# Mutating an antibody against a Priestia koreensis N-acetyltransferase domain-containing protein

Target: MQSIHSSLDYFITTDQELFDQSFICDYLHNTSYWAKGRPYDVIQKSIHNSLSFGLFKGSPSNKKQVGFARLVTDQATFAYLADVFVVEVERGQGLGKWMVETVLTHPEISDIKRVMLVTNDAHDLYAQFGFTSLATPEKVMELKRQRP

Starting Fv, with heavy (HC) and light (LC) chains each numbered sequentially: VH: QVQLVQSGGEVKKPGASVKVSCKASGYNIKQDPISWVRQAPGQGLEWMGWIKPLIGETNYEQKFQGRVTMTTDTSTGTAYMELRSLTSDDTAVYYCAREARDYIVYFSNNGFDVWGQGTTVTVSS VL: DIQLTQSPDSLAVSLGERATINCKSSQSLYRSAVEKYAIAWYQQKPGQPPKLLIYWASTRASGVPDRFSGSGSGTDFTLTISSLQAEDVAVYYCQQYYDYPYTFGGGTKVDIK

In silico complex, binder last:
Amino acid sequence: MQSIHSSLDYFITTDQELFDQSFICDYLHNTSYWAKGRPYDVIQKSIHNSLSFGLFKGSPSNKKQVGFARLVTDQATFAYLADVFVVEVERGQGLGKWMVETVLTHPEISDIKRVMLVTNDAHDLYAQFGFTSLATPEKVMELKRQRP
Amino acid sequence: QVQLVQSGGEVKKPGASVKVSCKASGYNIKQDPISWVRQAPGQGLEWMGWIKPLIGETNYEQKFQGRVTMTTDTSTGTAYMELRSLTSDDTAVYYCAREARDYIVYFSNNGFDVWGQGTTVTVSS
Amino acid sequence: DIQLTQSPDSLAVSLGERATINCKSSQSLYRSAVEKYAIAWYQQKPGQPPKLLIYWASTRASGVPDRFSGSGSGTDFTLTISSLQAEDVAVYYCQQYYDYPYTFGGGTKVDIK
């Protein structure tokens, strides 16, 4: 799947052969607040086992990766949106909004009744797409383990 | 069998409004923008604007700003176009259209691959 | 706004002969993210909606016969029907989707000579 920006020279793809794996790993491991210190082999495994989206500047033949998103999903009943980012120097052009739009309009995702995410600071972005706080947060349970 | 099926033709007086419906079937309307295009008798095609059904975002051609409202009801898979303050110059066939998506090669913005059958709006006194 | 000028306004072509329709844009339609030109061609028969023939200047839409082809670059684009058939009698429109507002050419009527 490949989506082209309507006016800027950017594209989004789910073709993982086009991904800059070291770029994604470096950003999540070193720069992200939520995945800082995550081992590179864990990051690579998560990319592989997710429906993953790469955001690129330029064209497939002359590209620079500038963002990423992934969905943990069965593509039928549930999706969890994780590891969404756009590099700081590329922010302010609506690329994050466009990436979320592209994720949610993906043919395998657009019919899913429940898409969940966790965010510390992007509530206004996701609210534009209909995300809300949990109506009954007490029904959501988690098992937290220490990293091996 | 992706289809866009539009509401029936209408006759209106100058100053009235018209609301045309466009029901999508065979795909999820939230996936792609819906554009509205009109064609006056014996004339060419004129793009009026689009709506992105997912979030309700619109983009109207400047000559229709203030007179047109595009909406969707995603629960029924239906897009709507309302044109207000009609004049005889608004007599036309109105089409809804979807941007092409090539499933084998996932390109967006591939022209308009699915069109409604058209809705004739006649504005006369 | 991007203006599209089609030529000729009409043409008559004998069955089995080549029909050529030109579309000239007021500016380049090149999209570097696709490395292609953002222009489409449509066929419209009386009482029917337009039908997509060609997109990205030269890509044939699904189900469109091989006799239809598109070419061109920069600002100059061409639709060619290599061997005109009776069912090809229609009006043909070019359309740019490079920038808003999207615009169409004025149309070219193709008839059998």

All structures and binding effects here are computed predictions, not measurements.

## Variant 1

Problem: In CDR-H3, HC Y106 touches target M1 and Q2, and HC F107 touches I4. Does HC Y106F/F107M improve binding?

Solution: No, predicted binding stays about the same. HC F106 takes over I4, while HC M107 meets M1, Q2 and P107. The swapped roles may offset each other.

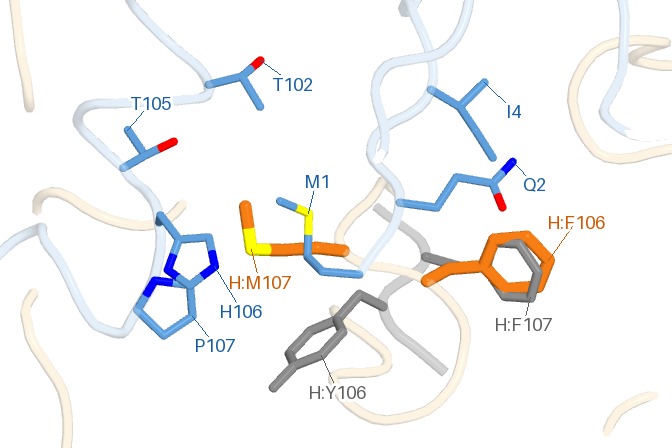
HC Y106F/F107M near target M1, Q2 and I4, with old side chains gray, new ones orange and target residues blue. Only one of the repeated predictions is pictured each time, with dashes for its possible hydrogen bonds; the discussion ignores those that don't recur across predictions.

## Variant 2

Problem: HC N28 hydrogen-bonds to target S110 and D111; HC K30 and LC A33 only graze the target. True or false: HC N28S/K30F with LC A33P weakens binding.

Solution: False; modeled binding barely shifts. HC S28 loses those bonds and HC F30 contributes little, but LC P33 rests against I4 and D9–F11, perhaps compensating.

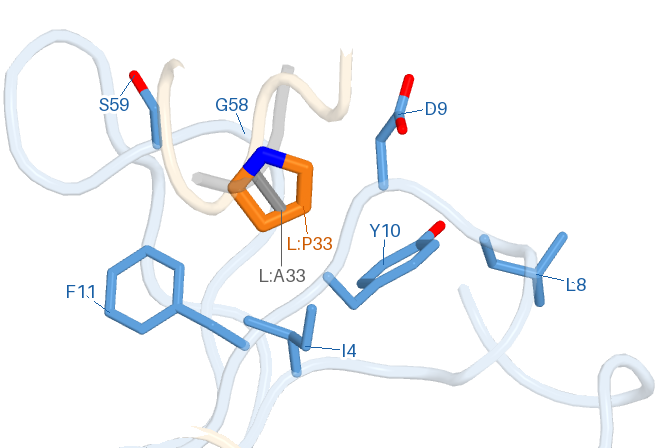
LC A33P near target I4, D9, Y10 and F11.

## Variant 3

Problem: LC R31 hydrogen-bonds to the backbone of target H5 and S6 and touches S7. Is binding lost with LC R31K?

Solution: No, it is predicted to hold. Lysine keeps the positive charge and the S6 bond, which apparently suffice.

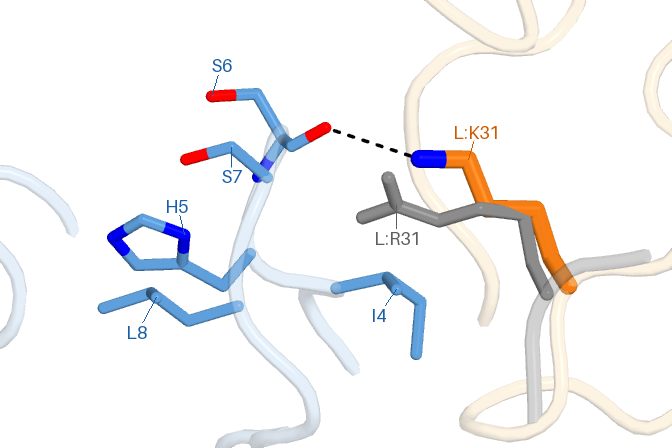
LC R31K near target H5, S6 and S7.

## Variant 4

Problem: HC S108 hydrogen-bonds to target I4's backbone. Assess whether HC S108D is likely to gain or lose affinity.

Solution: A large loss is predicted, with no reliable binding pose. Aspartate lacks serine's hydrogen-bond donor and may bury an unpaired charge.

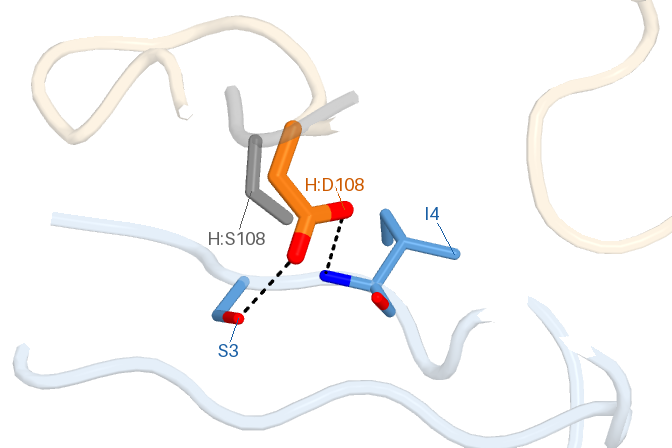
HC S108D near target S3 and I4.

## Variant 5

Problem: HC N28, in CDR-H1, bonds with target S110 and D111. Does HC N28K cost any binding?

Solution: Yes, predicted binding falls and the pose becomes uncertain. Since serine was tolerated in variant 2, lysine's length or charge may matter more than the missing bonds.

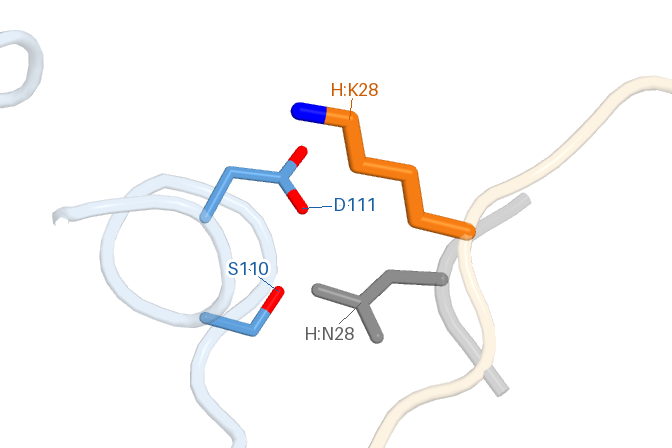
HC N28K laid onto the earlier pose, near target S110 and D111.

## Variant 6

Problem: HC R101 skims target T105 and P107, HC S108 bonds to I4, and LC A33 makes only glancing contacts. Does HC R101W/S108T with LC A33V improve or worsen binding?

Solution: It worsens predicted binding. LC V33 gains I4 and D9–F11, but HC W101 finds no stable partner and HC T108 loses the hydrogen bond. No single mutation can be blamed.

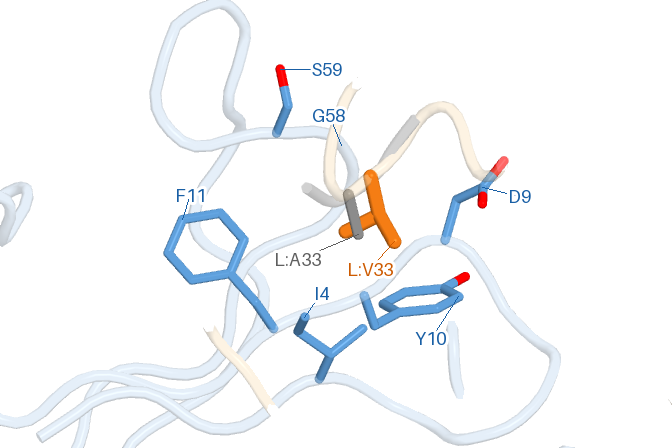
LC A33V near target I4, D9, Y10 and F11.

## Variant 7

Problem: HC K52, in CDR-H2, forms a salt bridge with target E101; LC R31 contacts H5–S7. Does HC K52Y with LC R31K bind better?

Solution: No, it is predicted to bind far worse, without a dependable pose. LC R31K alone was neutral, implicating HC K52Y: tyrosine cannot pair with E101's charge.

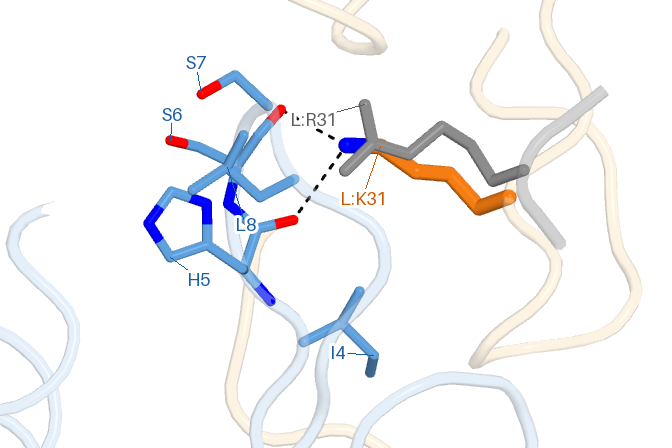
LC R31K near target H5, S6 and S7.

## Variant 8

Problem: HC K30 brushes target T105 and S110; LC V34 lies against I4. True or false: HC K30I with LC V34L weakens binding.

Solution: False; predicted binding strengthens, making this the current lead. HC I30 settles against S110 and LC L34 keeps I4, although HC N28 loses some contacts. Closer packing may help, but credit cannot be divided.

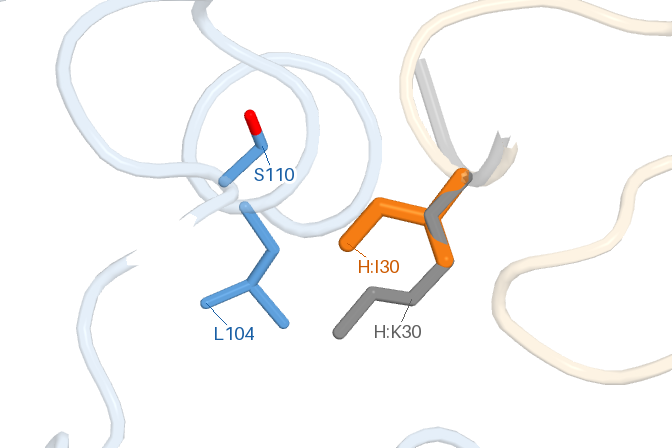
HC K30I near target L104 and S110.

## Variant 9

Problem: HC I55 touches target F129, HC R101 grazes M1 and T105, and HC N109 has no regular partner. Is binding lost with HC I55Q/R101T/N109Y?

Solution: Yes, predicted binding declines. The pose shifts; HC Q55 still meets F129, while the other two make no lasting contact. Polar glutamine may suit that ring less well, though it is not tested alone.

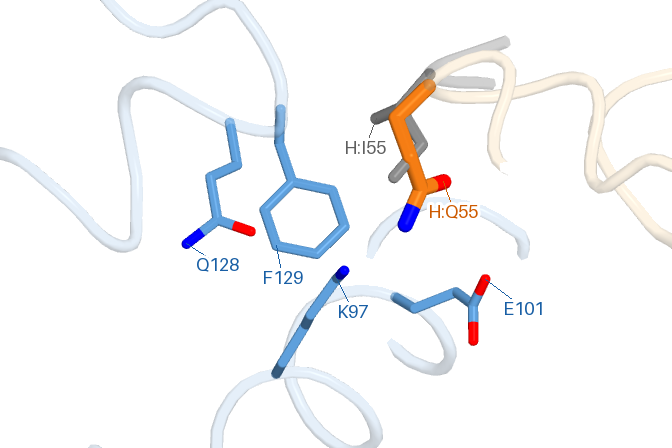
HC I55Q near target Q128 and F129.

## Variant 10

Problem: HC L54 nestles among target E101, L104, T105 and F129. Assess whether HC L54R is likely to gain or lose affinity.

Solution: Expected affinity drops sharply, and no convincing pose emerges. Despite nearby E101, this largely nonpolar patch probably cannot accommodate a long, charged side chain.

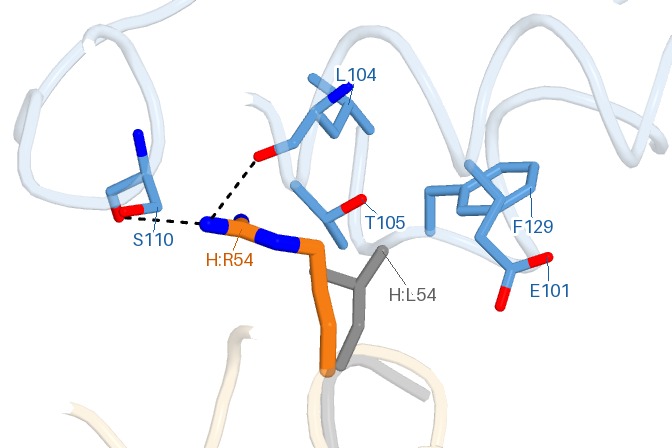
HC L54R near target E101, L104, T105 and F129.

## Variant 11

Problem: LC S32, in CDR-L1, hydrogen-bonds to target D9. Does LC S32N cost any binding?

Solution: No, it gains predicted binding and becomes the current lead. Asparagine keeps the bond and adds packing against D9, plausibly outweighing LC R31's lost contact with S7.

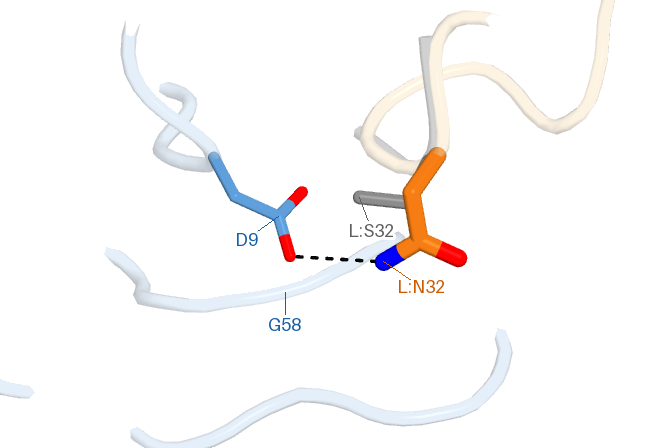
LC S32N near target D9 and G58.

## Variant 12

Problem: HC Y106 touches target M1, HC N109 skims I4 and S6, and LC W56 leans on I4. Does HC Y106Q/N109E with LC W56F improve or worsen binding?

Solution: It greatly worsens predicted binding, leaving no trustworthy pose. Added polarity and a smaller ring could both disturb packing, but their effects cannot be separated.

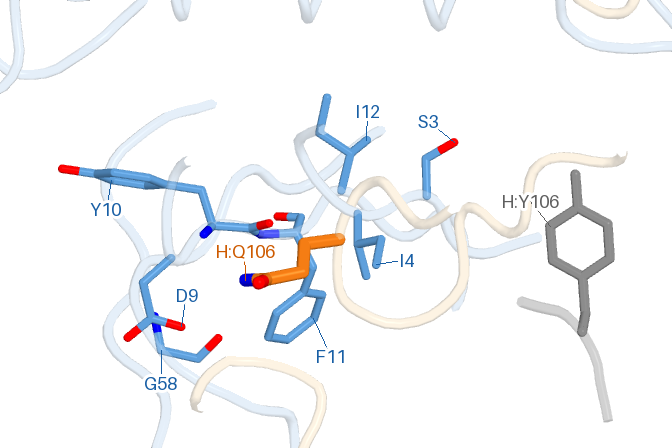
HC Y106Q laid onto the earlier pose, near target I4, F11 and I12.

## Variant 13

Problem: HC I30 contacts target S110; HC L54 contacts E101, L104, T105 and F129. Does HC I30L/L54Y bind better?

Solution: No, modeled binding is worse than the current lead's. HC L30 only brushes S110, and HC Y54 gives up E101 while bonding to F129's backbone. Either may fit less snugly, despite new contacts elsewhere.

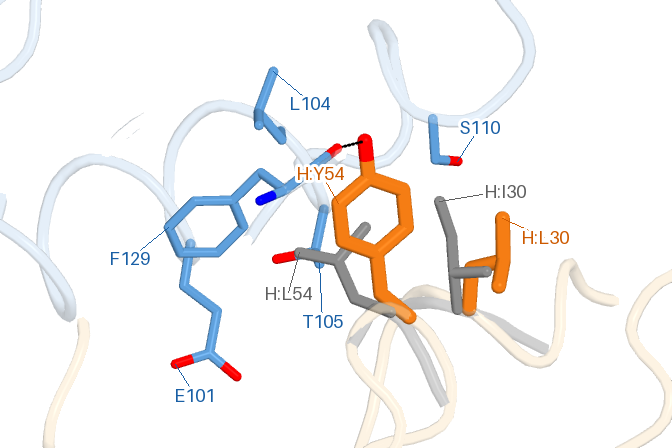
HC I30L/L54Y near target E101, S110 and F129.

## Variant 14

Problem: HC I30 sits against target S110. True or false: HC I30Y weakens binding.

Solution: True; predicted binding is much weaker. Tyrosine leaves S110, and HC L54 loses T105. Phenylalanine also missed S110 in neutral variant 2, so losing isoleucine's fit may matter more than gaining a ring.

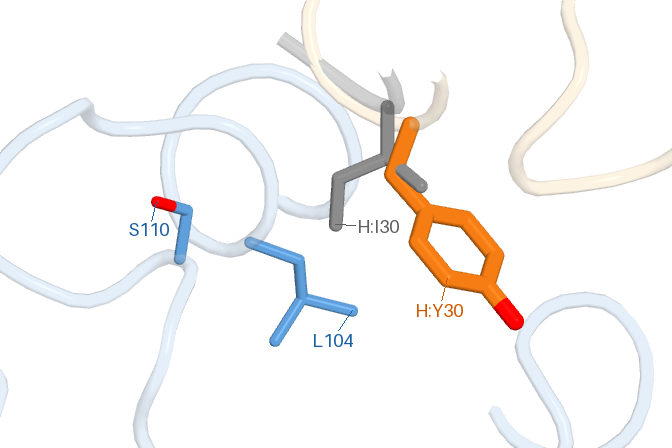
HC I30Y near target L104 and S110.

## Variant 15

Problem: HC I55 rests on target F129. Is binding lost with HC I55G?

Solution: Yes, computed binding declines steeply. Glycine merely grazes Q128, and HC L54 loses E101. Removing the side chain probably uncovers F129 and loosens the loop.

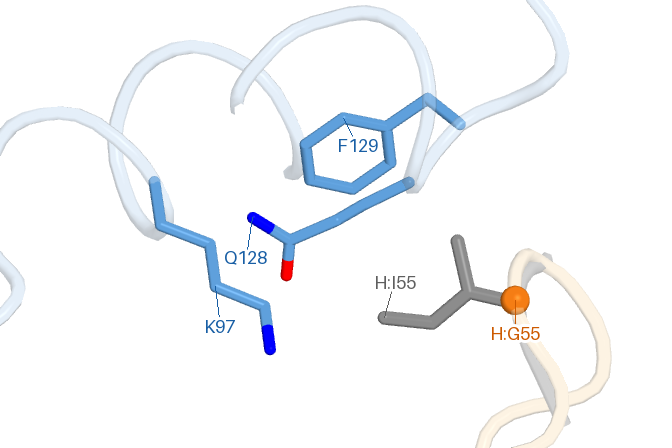
HC I55G near target Q128 and F129.

## Variant 16

Problem: HC Y106 contacts target M1. Assess whether HC Y106V is likely to gain or lose affinity.

Solution: A gain is predicted, giving a new current lead. Valine packs against I12 and T102 and forms a backbone hydrogen bond with I12, while HC Y103 gains H106 and P107. A compact, β-branched residue may let CDR-H3 pair with this target strand.

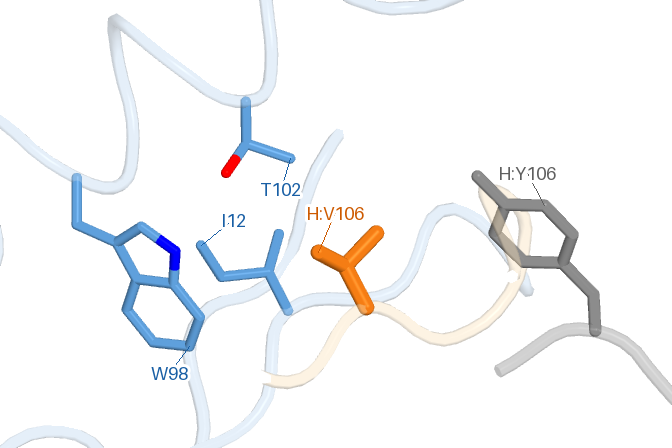
HC Y106V near target I12, W98 and T102, with the old binder laid onto the new pose.

## Variant 17

Problem: HC V105 and F107 both touch target F11; LC A33 touches D9 and Y10. Does HC V105I/F107V with LC A33S cost any binding?

Solution: No, predicted binding improves, so this becomes the current lead. HC I105 keeps F11, HC V107 makes only light contacts, and LC S33 touches Y10 and hydrogen-bonds to L8's backbone. That bond may help, but no mutation is isolated.

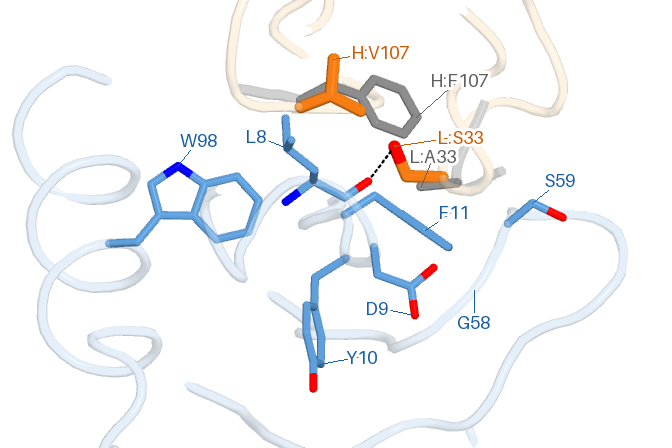
LC A33S and HC F107V near target L8, Y10, F11 and W98.

## What this target wants

The best design is variant 17, carrying HC K30I/V105I/Y106V/F107V and LC S32N/A33S/V34L. It has a confidently modeled interface and is predicted to bind far better than the start.

Final sequence: VH: QVQLVQSGGEVKKPGASVKVSCKASGYNIIQDPISWVRQAPGQGLEWMGWIKPLIGETNYEQKFQGRVTMTTDTSTGTAYMELRSLTSDDTAVYYCAREARDYIIVVSNNGFDVWGQGTTVTVSS VL: DIQLTQSPDSLAVSLGERATINCKSSQSLYRNSLEKYAIAWYQQKPGQPPKLLIYWASTRASGVPDRFSGSGSGTDFTLTISSLQAEDVAVYYCQQYYDYPYTFGGGTKVDIK

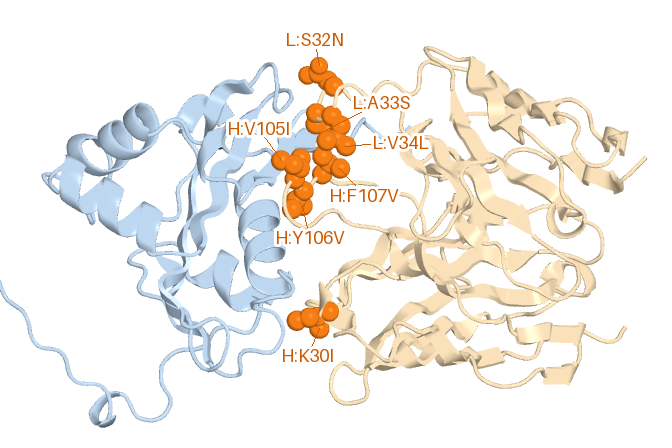
The final complex, with the target pale blue, the binder pale orange and mutated side chains as orange spheres.

The predictions favor nonpolar HC L54 and I55 against target F129, beside the salt bridges from HC K52 to E101 and HC E57 to K97. Around target S110 and D111, they favor polar HC N28 and Q31 alongside HC I30.

Along the target's F11–T14 stretch, they favor β-branched hydrophobic residues at HC 104–106, with backbone bonds and valine at HC 106. Near target S7–Y10, they favor hydrogen-bond donors: HC S108 and LC R31, N32 and S33.

They disfavor lysine at HC 28, tyrosine at HC 30 or 52, arginine at HC 54, glycine at HC 55 and aspartate at HC 108.